Mutating a nanobody against an Actinomyces HTH protein

The starting design is a 123-residue nanobody with no well-defined position on its target, an HTH cro/C1-type domain-containing protein from Actinomyces. Every structure and binding effect described here is a computed prediction, not a measurement.

Target sequence: MSEGDGAVRSGEFKTWRERLGLTISTMAALLGVSETTVKAWDKGRHRIPVGAAEEVELLRAYTRRCVDAVVDAATQAETPMVLVWHLTEEMPPGPARTLGATWWRAVAAAAQERVSGIAIGYAAELDEVTGSRDRTLSEAIGPSVLPPPK

Starting nanobody: QVQLVESGGGLAKPGGSLRLSCVATGTIFRIYAMGWYRQAPGKDRELVAEITSGGSTNYADSVKGRFTISRDDAKNAVYLQMSDLKSEDTAVYYCNIKRGLRGLEDILYTDYWGQGTRVTVSS

The two are predicted to dock like this:
Amino acid sequence: MSEGDGAVRSGEFKTWRERLGLTISTMAALLGVSETTVKAWDKGRHRIPVGAAEEVELLRAYTRRCVDAVVDAATQAETPMVLVWHLTEEMPPGPARTLGATWWRAVAAAAQERVSGIAIGYAAELDEVTGSRDRTLSEAIGPSVLPPPK
Amino acid sequence: QVQLVESGGGLAKPGGSLRLSCVATGTIFRIYAMGWYRQAPGKDRELVAEITSGGSTNYADSVKGRFTISRDDAKNAVYLQMSDLKSEDTAVYYCNIKRGLRGLEDILYTDYWGQGTRVTVSS
């Protein structure tokens, strides 16, 4: 066990990066390292620094709180819907956009596992459920429900 | 593990000077902000001075013009030069560092705290 040196094995790092829906590019940007460095960590070529491991734990804890917020909103909704995006640049500005579209879709999926009635869709798909874009934007759960990290 | 080693506290006379030092040891990946807080007996801990990785500083009003914060990134160190000391500066001074995720530093960060160094200004 190498817990004293790095706190996170490469297999755990890769597992949690993928579970969080964080791309190599996004993880590199968040940690302030190169994509080559993240790839090396994924493959077990380099030891993950303790500081990087601690930042991954911050991301895991925040993501859990975000899933809780989506679940809370969904349980209060008559017809729970979560609006997701294909591309990060399509997302509204905010912390969720910084984490990326794949991260937000992972949050939506985790919430759906807890509230089976949640519909997840792109705007055009949810428009078919609500009847209009205006209703989709007002009724669907989006990143505006997310907690501040504090 | 990250550990903060503080030094430079002690007894000073009014009008005197002290220099506090704090060195972070252990594996430190990236530091967003470094600073000093203080806590007088029976009072809440308050910010004294903070300096970000970009060099921006923030001082409590009560110490502006008397205290100067600086950092040495090569040593992962932060310093507080305290001048024109007053009895109200008597407190335990705590070193603080913050690590944050790039682009999200104001919402996703970890605080590390020192054990504190006592400063007493006798009147």
């Amino acid at each position: 066990m190498s817990e004293g040196d790095g706190a996170v094995r490469s297999g755990e790092f890769k597992t949690w990066r993928e579970r969080l829906g964080l791309t190599i590019s996004t993880m590199a940007a968040l940690l302030g390292v190169s994509e080559t460095t993240v790839k090396a960590w994924d493959k077990g070529r380099h030891r993950i620094p303790v500081g990087a491991a601690e930042e991954v734990e911050l991301l895991r804890a925040y993501t859990r709180r975000c899933v809780d917020a989506v679940v809370d909103a969904a349980t209060q909704a008559e017809t729970p819907m979560v609006l997701v995006w294909h591309l990060t640049e399509e997302m509204p500005p905010g912390p969720a956009r910084t984490l990326g579209a794949t991260w937000w879709r992972a949050v939506a999926a985790a919430a759906q596992e807890r509230v089976s009635g949640i519909a997840i869709g792109y705007a055009a798909e949810l428009d078919e459920v609500t009847g209009s874009r205006d209703r989709t934007l007002s009724e669907a759960i989006g990143p505006s429900v997310l907690p501040p990290p504090k | 593990q990250v550990q903060l080693v503080e030094s430079g506290g002690g007894l000073a006379k009014p009008g005197g000077s002290l220099r506090l030092s704090c060195v972070a040891t252990g594996t430190i990946f990236r530091i967003y902000a470094m600073g000093w807080y203080r806590q007088a007996p029976g009072k809440d801990r308050e910010l004294v001075a903070e300096i970000t990785s970009g060099g921006s500083t923030n001082y409590a009003d009560s110490v502006k013009g008397r205290f100067t914060i600086s950092r040495d990134d090569a040593k992962n160190a932060v310093y507080l030069q305290m001048s024109d000391l007053k009895s109200e500066d008597t407190a335990v001074y705590y070193c603080n560092i913050k690590r944050g995720l790039r682009g999200l530093e104001d919402i996703l960060y970890t605080d590390y705290w020192g054990q504190g160094t006592r400063v007493t200004v006798s009147s």

Each step mutates the template, meaning the best design so far, and is compared with it. Mutations are always in the nanobody, whose binding loops are called CDRs. Numbering runs sequentially along each chain and follows no antibody scheme.

Step 1. What do G100P and R102N do together in CDR3? Result: The pair is predicted to impair binding. Proline restricts a flexible backbone and asparagine removes a positive charge, but neither design docks reliably, so contacts cannot tell us which matters.

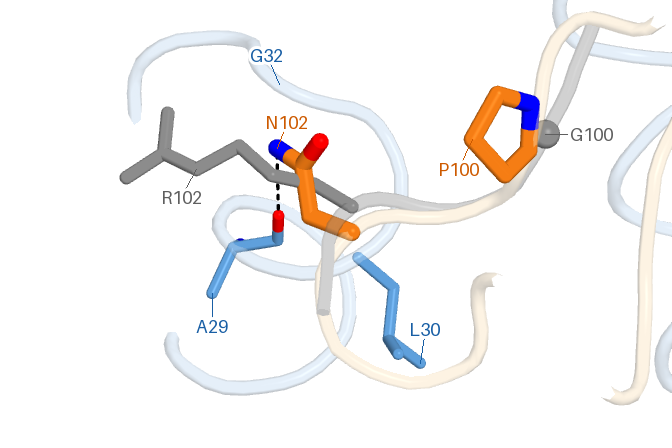
G100P and R102N near target A29, L30 and G32, with old side chains in gray, new ones in orange and target residues in blue. These views use one predicted model apiece and draw its polar contacts as dashes; the discussion ignores those that don't recur across predictions.

Step 2. How about D106T with L108Y, farther along CDR3? Result: This combination is computed to be unfavorable. The loop loses a negative charge and gains an aromatic ring, and the nanobody's placement remains uncertain.

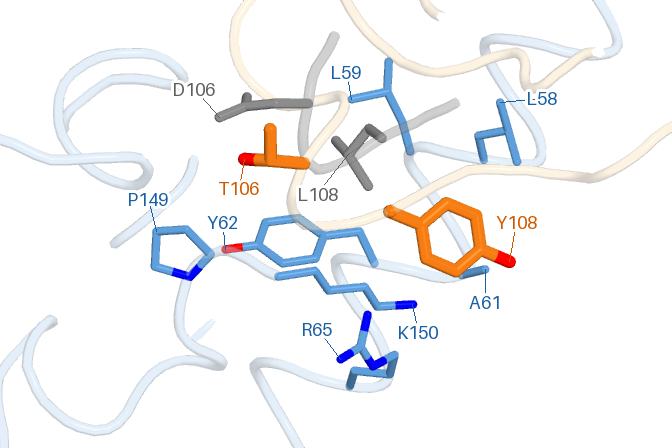
D106T and L108Y with target L58, L59, Y62, R65 and P149.

Step 3. Does CDR3 suit the polar side chain of L101N? Result: The mutation is predicted to impair binding. An amide replaces a hydrophobic group of similar size. Nonpolar surface may be useful here, though there are no dependable contacts to confirm it.

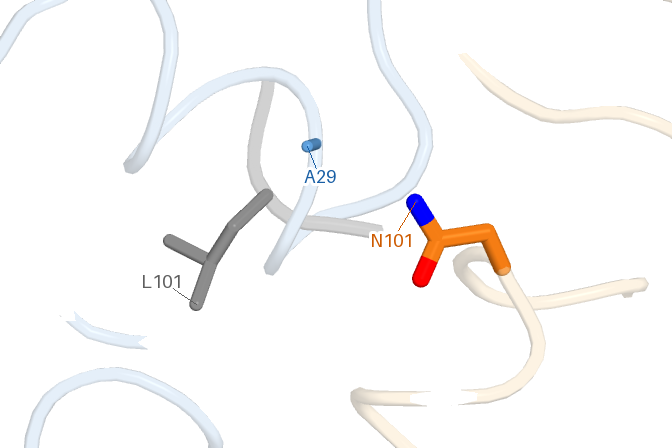
L101N, overlaid near target A29.

Step 4. What happens with G100N? Result: The change is computed to be unfavorable. Adding a side chain could cost CDR3 room or flexibility, but without a settled complex the cause stays open.

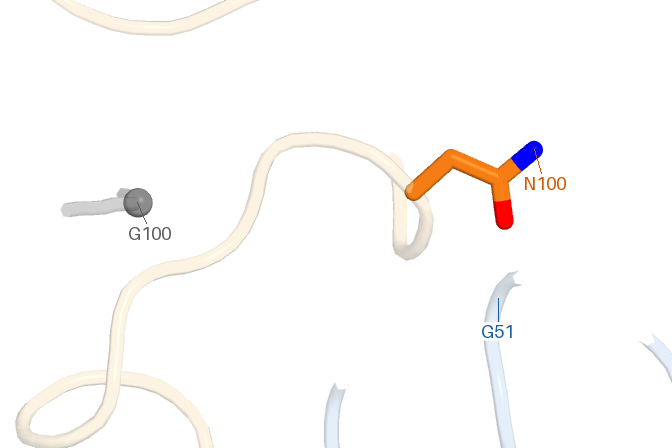
G100N, overlaid near target G51.

Step 5. How does L108Q fare? Result: Glutamine is predicted to impair binding. It makes this CDR3 position more polar, and no clear interface emerges to explain the effect.

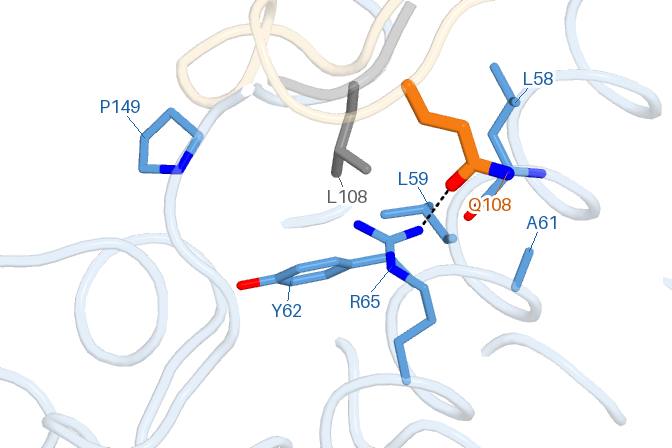
L108Q among target L58, L59, Y62, R65 and P149.

Step 6. Does the conservative CDR3 swap L104I matter? Result: It is computed to be unfavorable. Isoleucine is just as hydrophobic but branches nearer the backbone, which suggests that shape counts. Neither version has contacts firm enough to check.

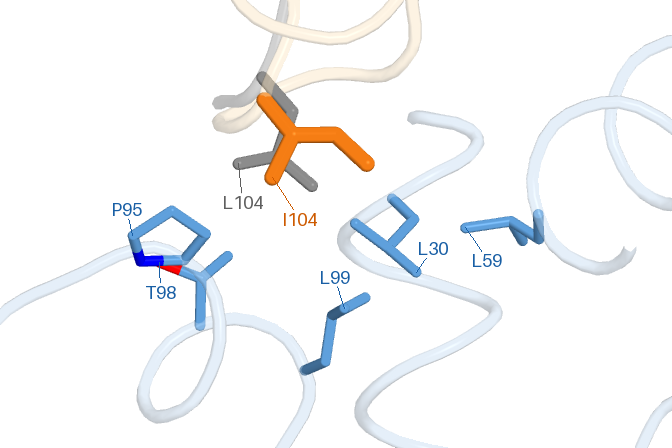
L104I with target L30, L59, P95, T98 and L99.

Step 7. What if F29Y in CDR1 accompanies G100N in CDR3? Result: Together they are predicted to impair binding. Docking is still unresolved, and since G100N is also unfavorable alone, the effect of tyrosine's added hydroxyl is unclear.

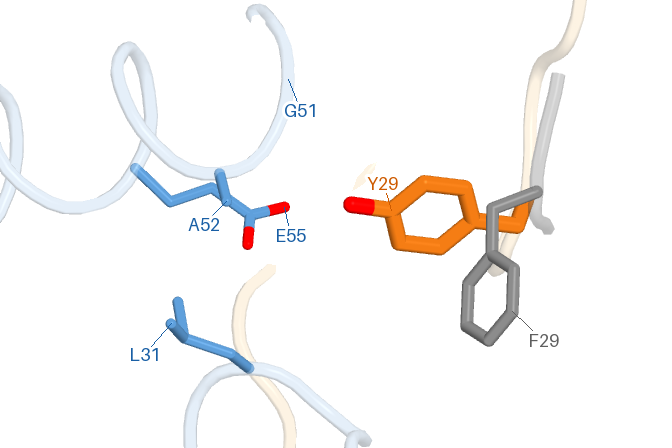
F29Y, overlaid near target L31, G51, A52 and E55.

Step 8. What does Y109D do? Result: Aspartate is computed to be unfavorable. A small acid replaces a large aromatic side chain in CDR3, with no trustworthy contacts before or after. The starting design remains the template.

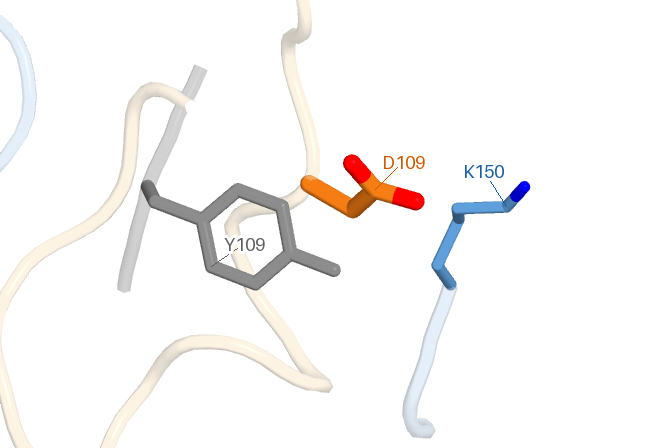
Y109D, overlaid near target K150.

Step 9. And T110I, at the next CDR3 position? Result: This mutation is predicted to improve binding, and it enters the template. The previously unplaced nanobody now adopts a defined position, with I110 against target E54 and E55. Isoleucine keeps threonine's branching but replaces the hydroxyl with hydrocarbon, which plausibly suits the nonpolar stems of these helical glutamates.

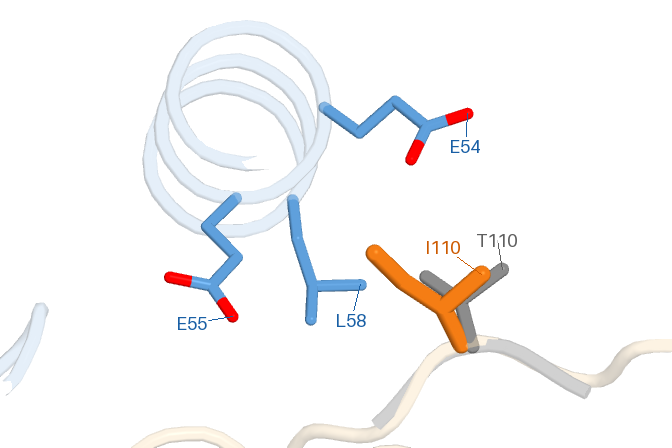
T110I beside target E54, E55 and L58.

Step 10. What follows from L108R with I110L? Result: The pair is computed to be strongly unfavorable. In the template, L108 rests on target L58 and Y62, and I110 on target E54 and E55; the variant loses its defined placement. A charge on a hydrophobic patch or altered branching at position 110 could be responsible.

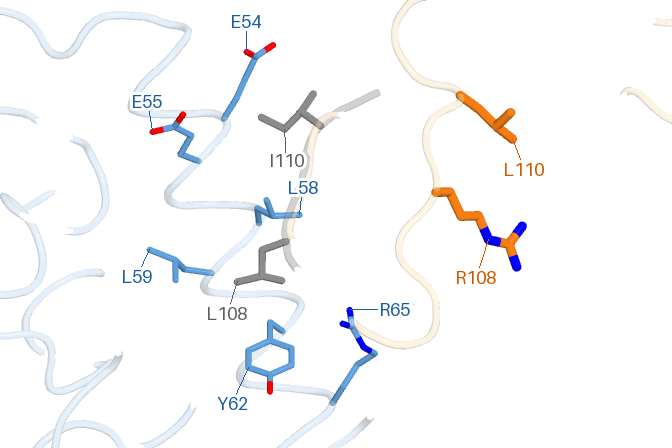
L108R and I110L, overlaid near target E54, E55, L58 and Y62.

Step 11. How do the shorter side chains of R99S and Y109A fare in CDR3? Result: They are predicted to impair binding. The template's R99 forms salt bridges with target E54 and E55 and a hydrogen bond to the target G51 backbone, while Y109 only grazes target L58 and K150. The variant docks uncertainly. Losing arginine seems the likelier cause, although the two mutations are not separated.

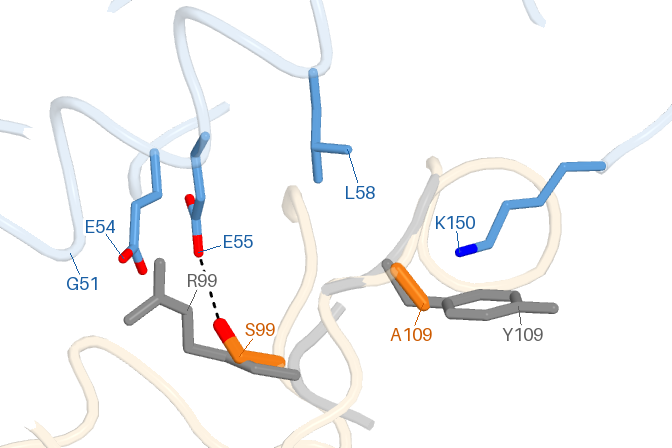
R99S and Y109A with target G51, E54, E55, L58 and K150.

Step 12. What does L101P bring to CDR3? Result: Proline is computed to be favorable and joins T110I in the template. It keeps leucine's contacts with target E55 and L59 and adds target L30. In CDR1, nanobody F29 gains packing against target L31, V33 and P49, while nanobody R30 loses its packing against target L31. The ring may steady the loop while supplying the nonpolar surface that asparagine lacks in step 3.

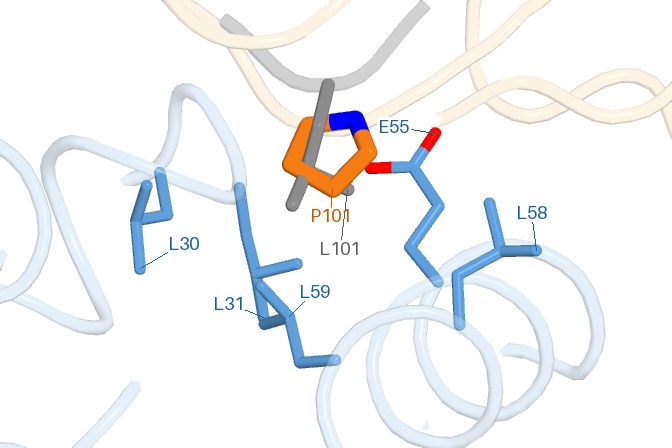
L101P among target L30, L31, E55, L58 and L59.

Step 13. What about G100D next door? Result: It is predicted to impair binding severely. Glycine just brushes target E55 and L58, and with aspartate the nanobody has no reliable position. Repulsion from target E55 may contribute, but neutral asparagine is also unfavorable in step 4, suggesting a need for glycine's small size or backbone freedom.

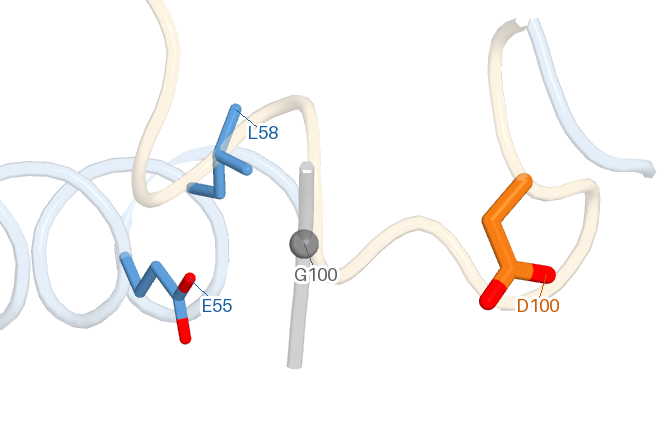
G100D, overlaid near target E55 and L58.

Step 14. How does Y112H, at the end of CDR3, compare? Result: Histidine is computed to be highly unfavorable. Tyrosine hydrogen-bonds to target E54, whereas the variant has no settled interface. The shorter histidine may be unable to reach that carboxylate.

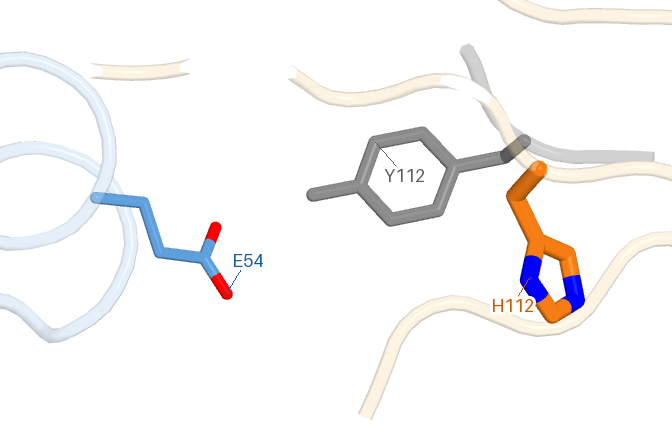
Y112H, overlaid near target E54.

Step 15. What comes of pairing I107A with Y112Q? Result: These mutations are predicted to impair binding greatly. The template's I107 lies against target P95 and P149, and its Y112 bonds to target E54. With both replaced, docking becomes uncertain; lost hydrophobic bulk, the missing tyrosine or both could explain it.

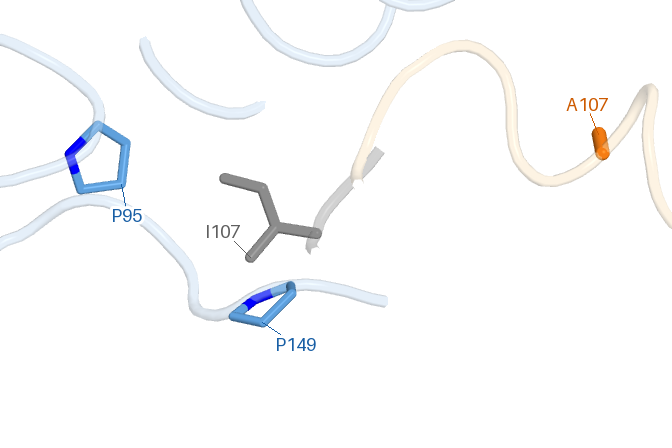
I107A, overlaid near target P95 and P149.

Step 16. What comes of pairing I31P in CDR1 with I107L in CDR3? Result: The pair is predicted to improve binding, and both are carried forward. L107 retains the contacts with target P95 and P149 and also reaches target Y62. Nanobody position 31 makes no lasting contact before or after. Elsewhere, nanobody R30 replaces F29 against target L31 but loses a hydrogen bond to the target L30 backbone, and I110 leaves target E54. Leucine may fit better, or proline may reshape CDR1; neither is tested alone.

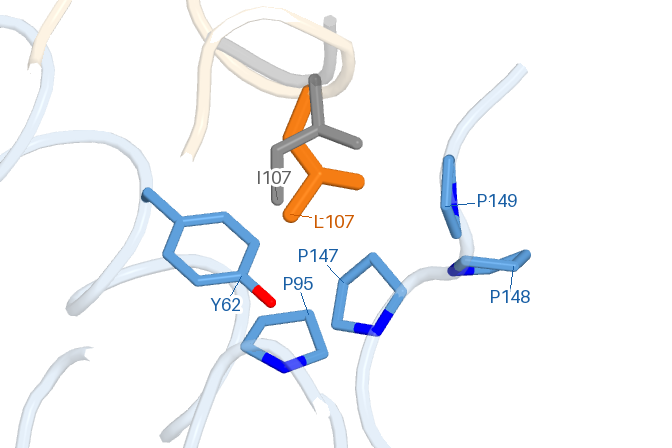
I107L with target Y62, P95, P147, P148 and P149.

Step 17. Does R99K, which preserves the charge, make a difference? Result: Lysine is computed to be unfavorable. It keeps the salt bridge with target E54 and adds a hydrogen bond to the target G51 backbone, but loses arginine's packing against target G51, E54 and E55. Arginine's broad, flat tip seems to offer more than charge alone.

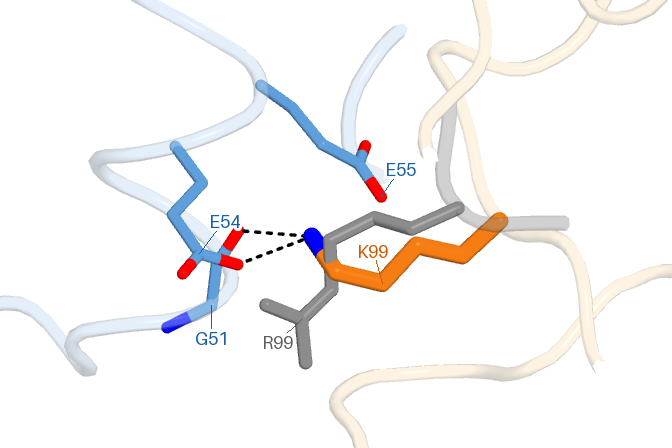
R99K beside target G51, E54 and E55.

Step 18. What does the CDR3 charge reversal R102E do? Result: It is predicted to impair binding sharply. R102 makes a backbone-to-backbone hydrogen bond with target L30 and leans on target L30 and G32, while the variant cannot be placed reliably. No salt bridge is involved, so these contacts do not readily explain so large an effect.

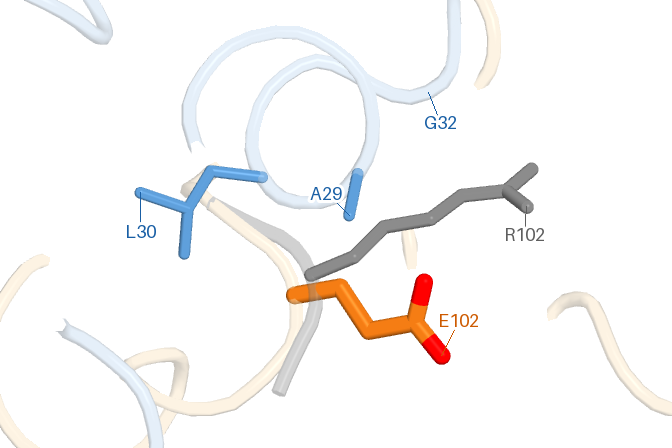
R102E, overlaid near target A29, L30 and G32.

The best design overall is the template from step 16, carrying I31P, L101P, I107L and T110I. It is predicted to bind far better than the starting design, with moderate confidence in the modelled interface.

Final nanobody: QVQLVESGGGLAKPGGSLRLSCVATGTIFRPYAMGWYRQAPGKDRELVAEITSGGSTNYADSVKGRFTISRDDAKNAVYLQMSDLKSEDTAVYYCNIKRGPRGLEDLLYIDYWGQGTRVTVSS

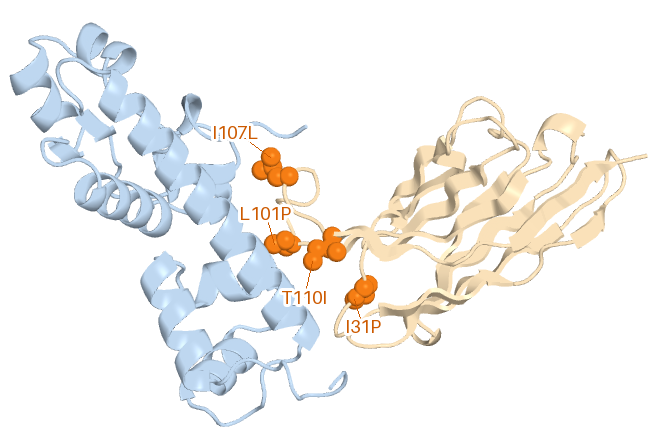
The whole final complex, with the target in pale blue, the nanobody in pale orange and the mutated side chains as orange spheres.

For this target, the predictions favor a CDR3 that spreads nonpolar side chains across the helices. Nanobody P101 meets target L30 and L59, and L104 covers target L30, P95, T98 and L99. L107 reaches target Y62, P95 and P149, L108 also rests on target Y62, and I110 ends up against target L58. From CDR1, the aromatic F29 sits among target V33, P49, G51, A52 and E55, with T27 against target V50.

They also favor charged and hydrogen-bonding partners for the target's E54 and E55. Each glutamate receives an arginine and a tyrosine from the nanobody: R99 and Y112 for E54, R30 and Y32 for E55. Nanobody R102 adds a backbone hydrogen bond to target L30.

The changes to avoid, by these predictions, are replacing nanobody G100, putting polar amides at 101 or 108, and introducing acids at 102 or 109. Even similar side chains need care: the models prefer arginine to lysine at 99, leucine to isoleucine at 104, and tyrosine to histidine at 112.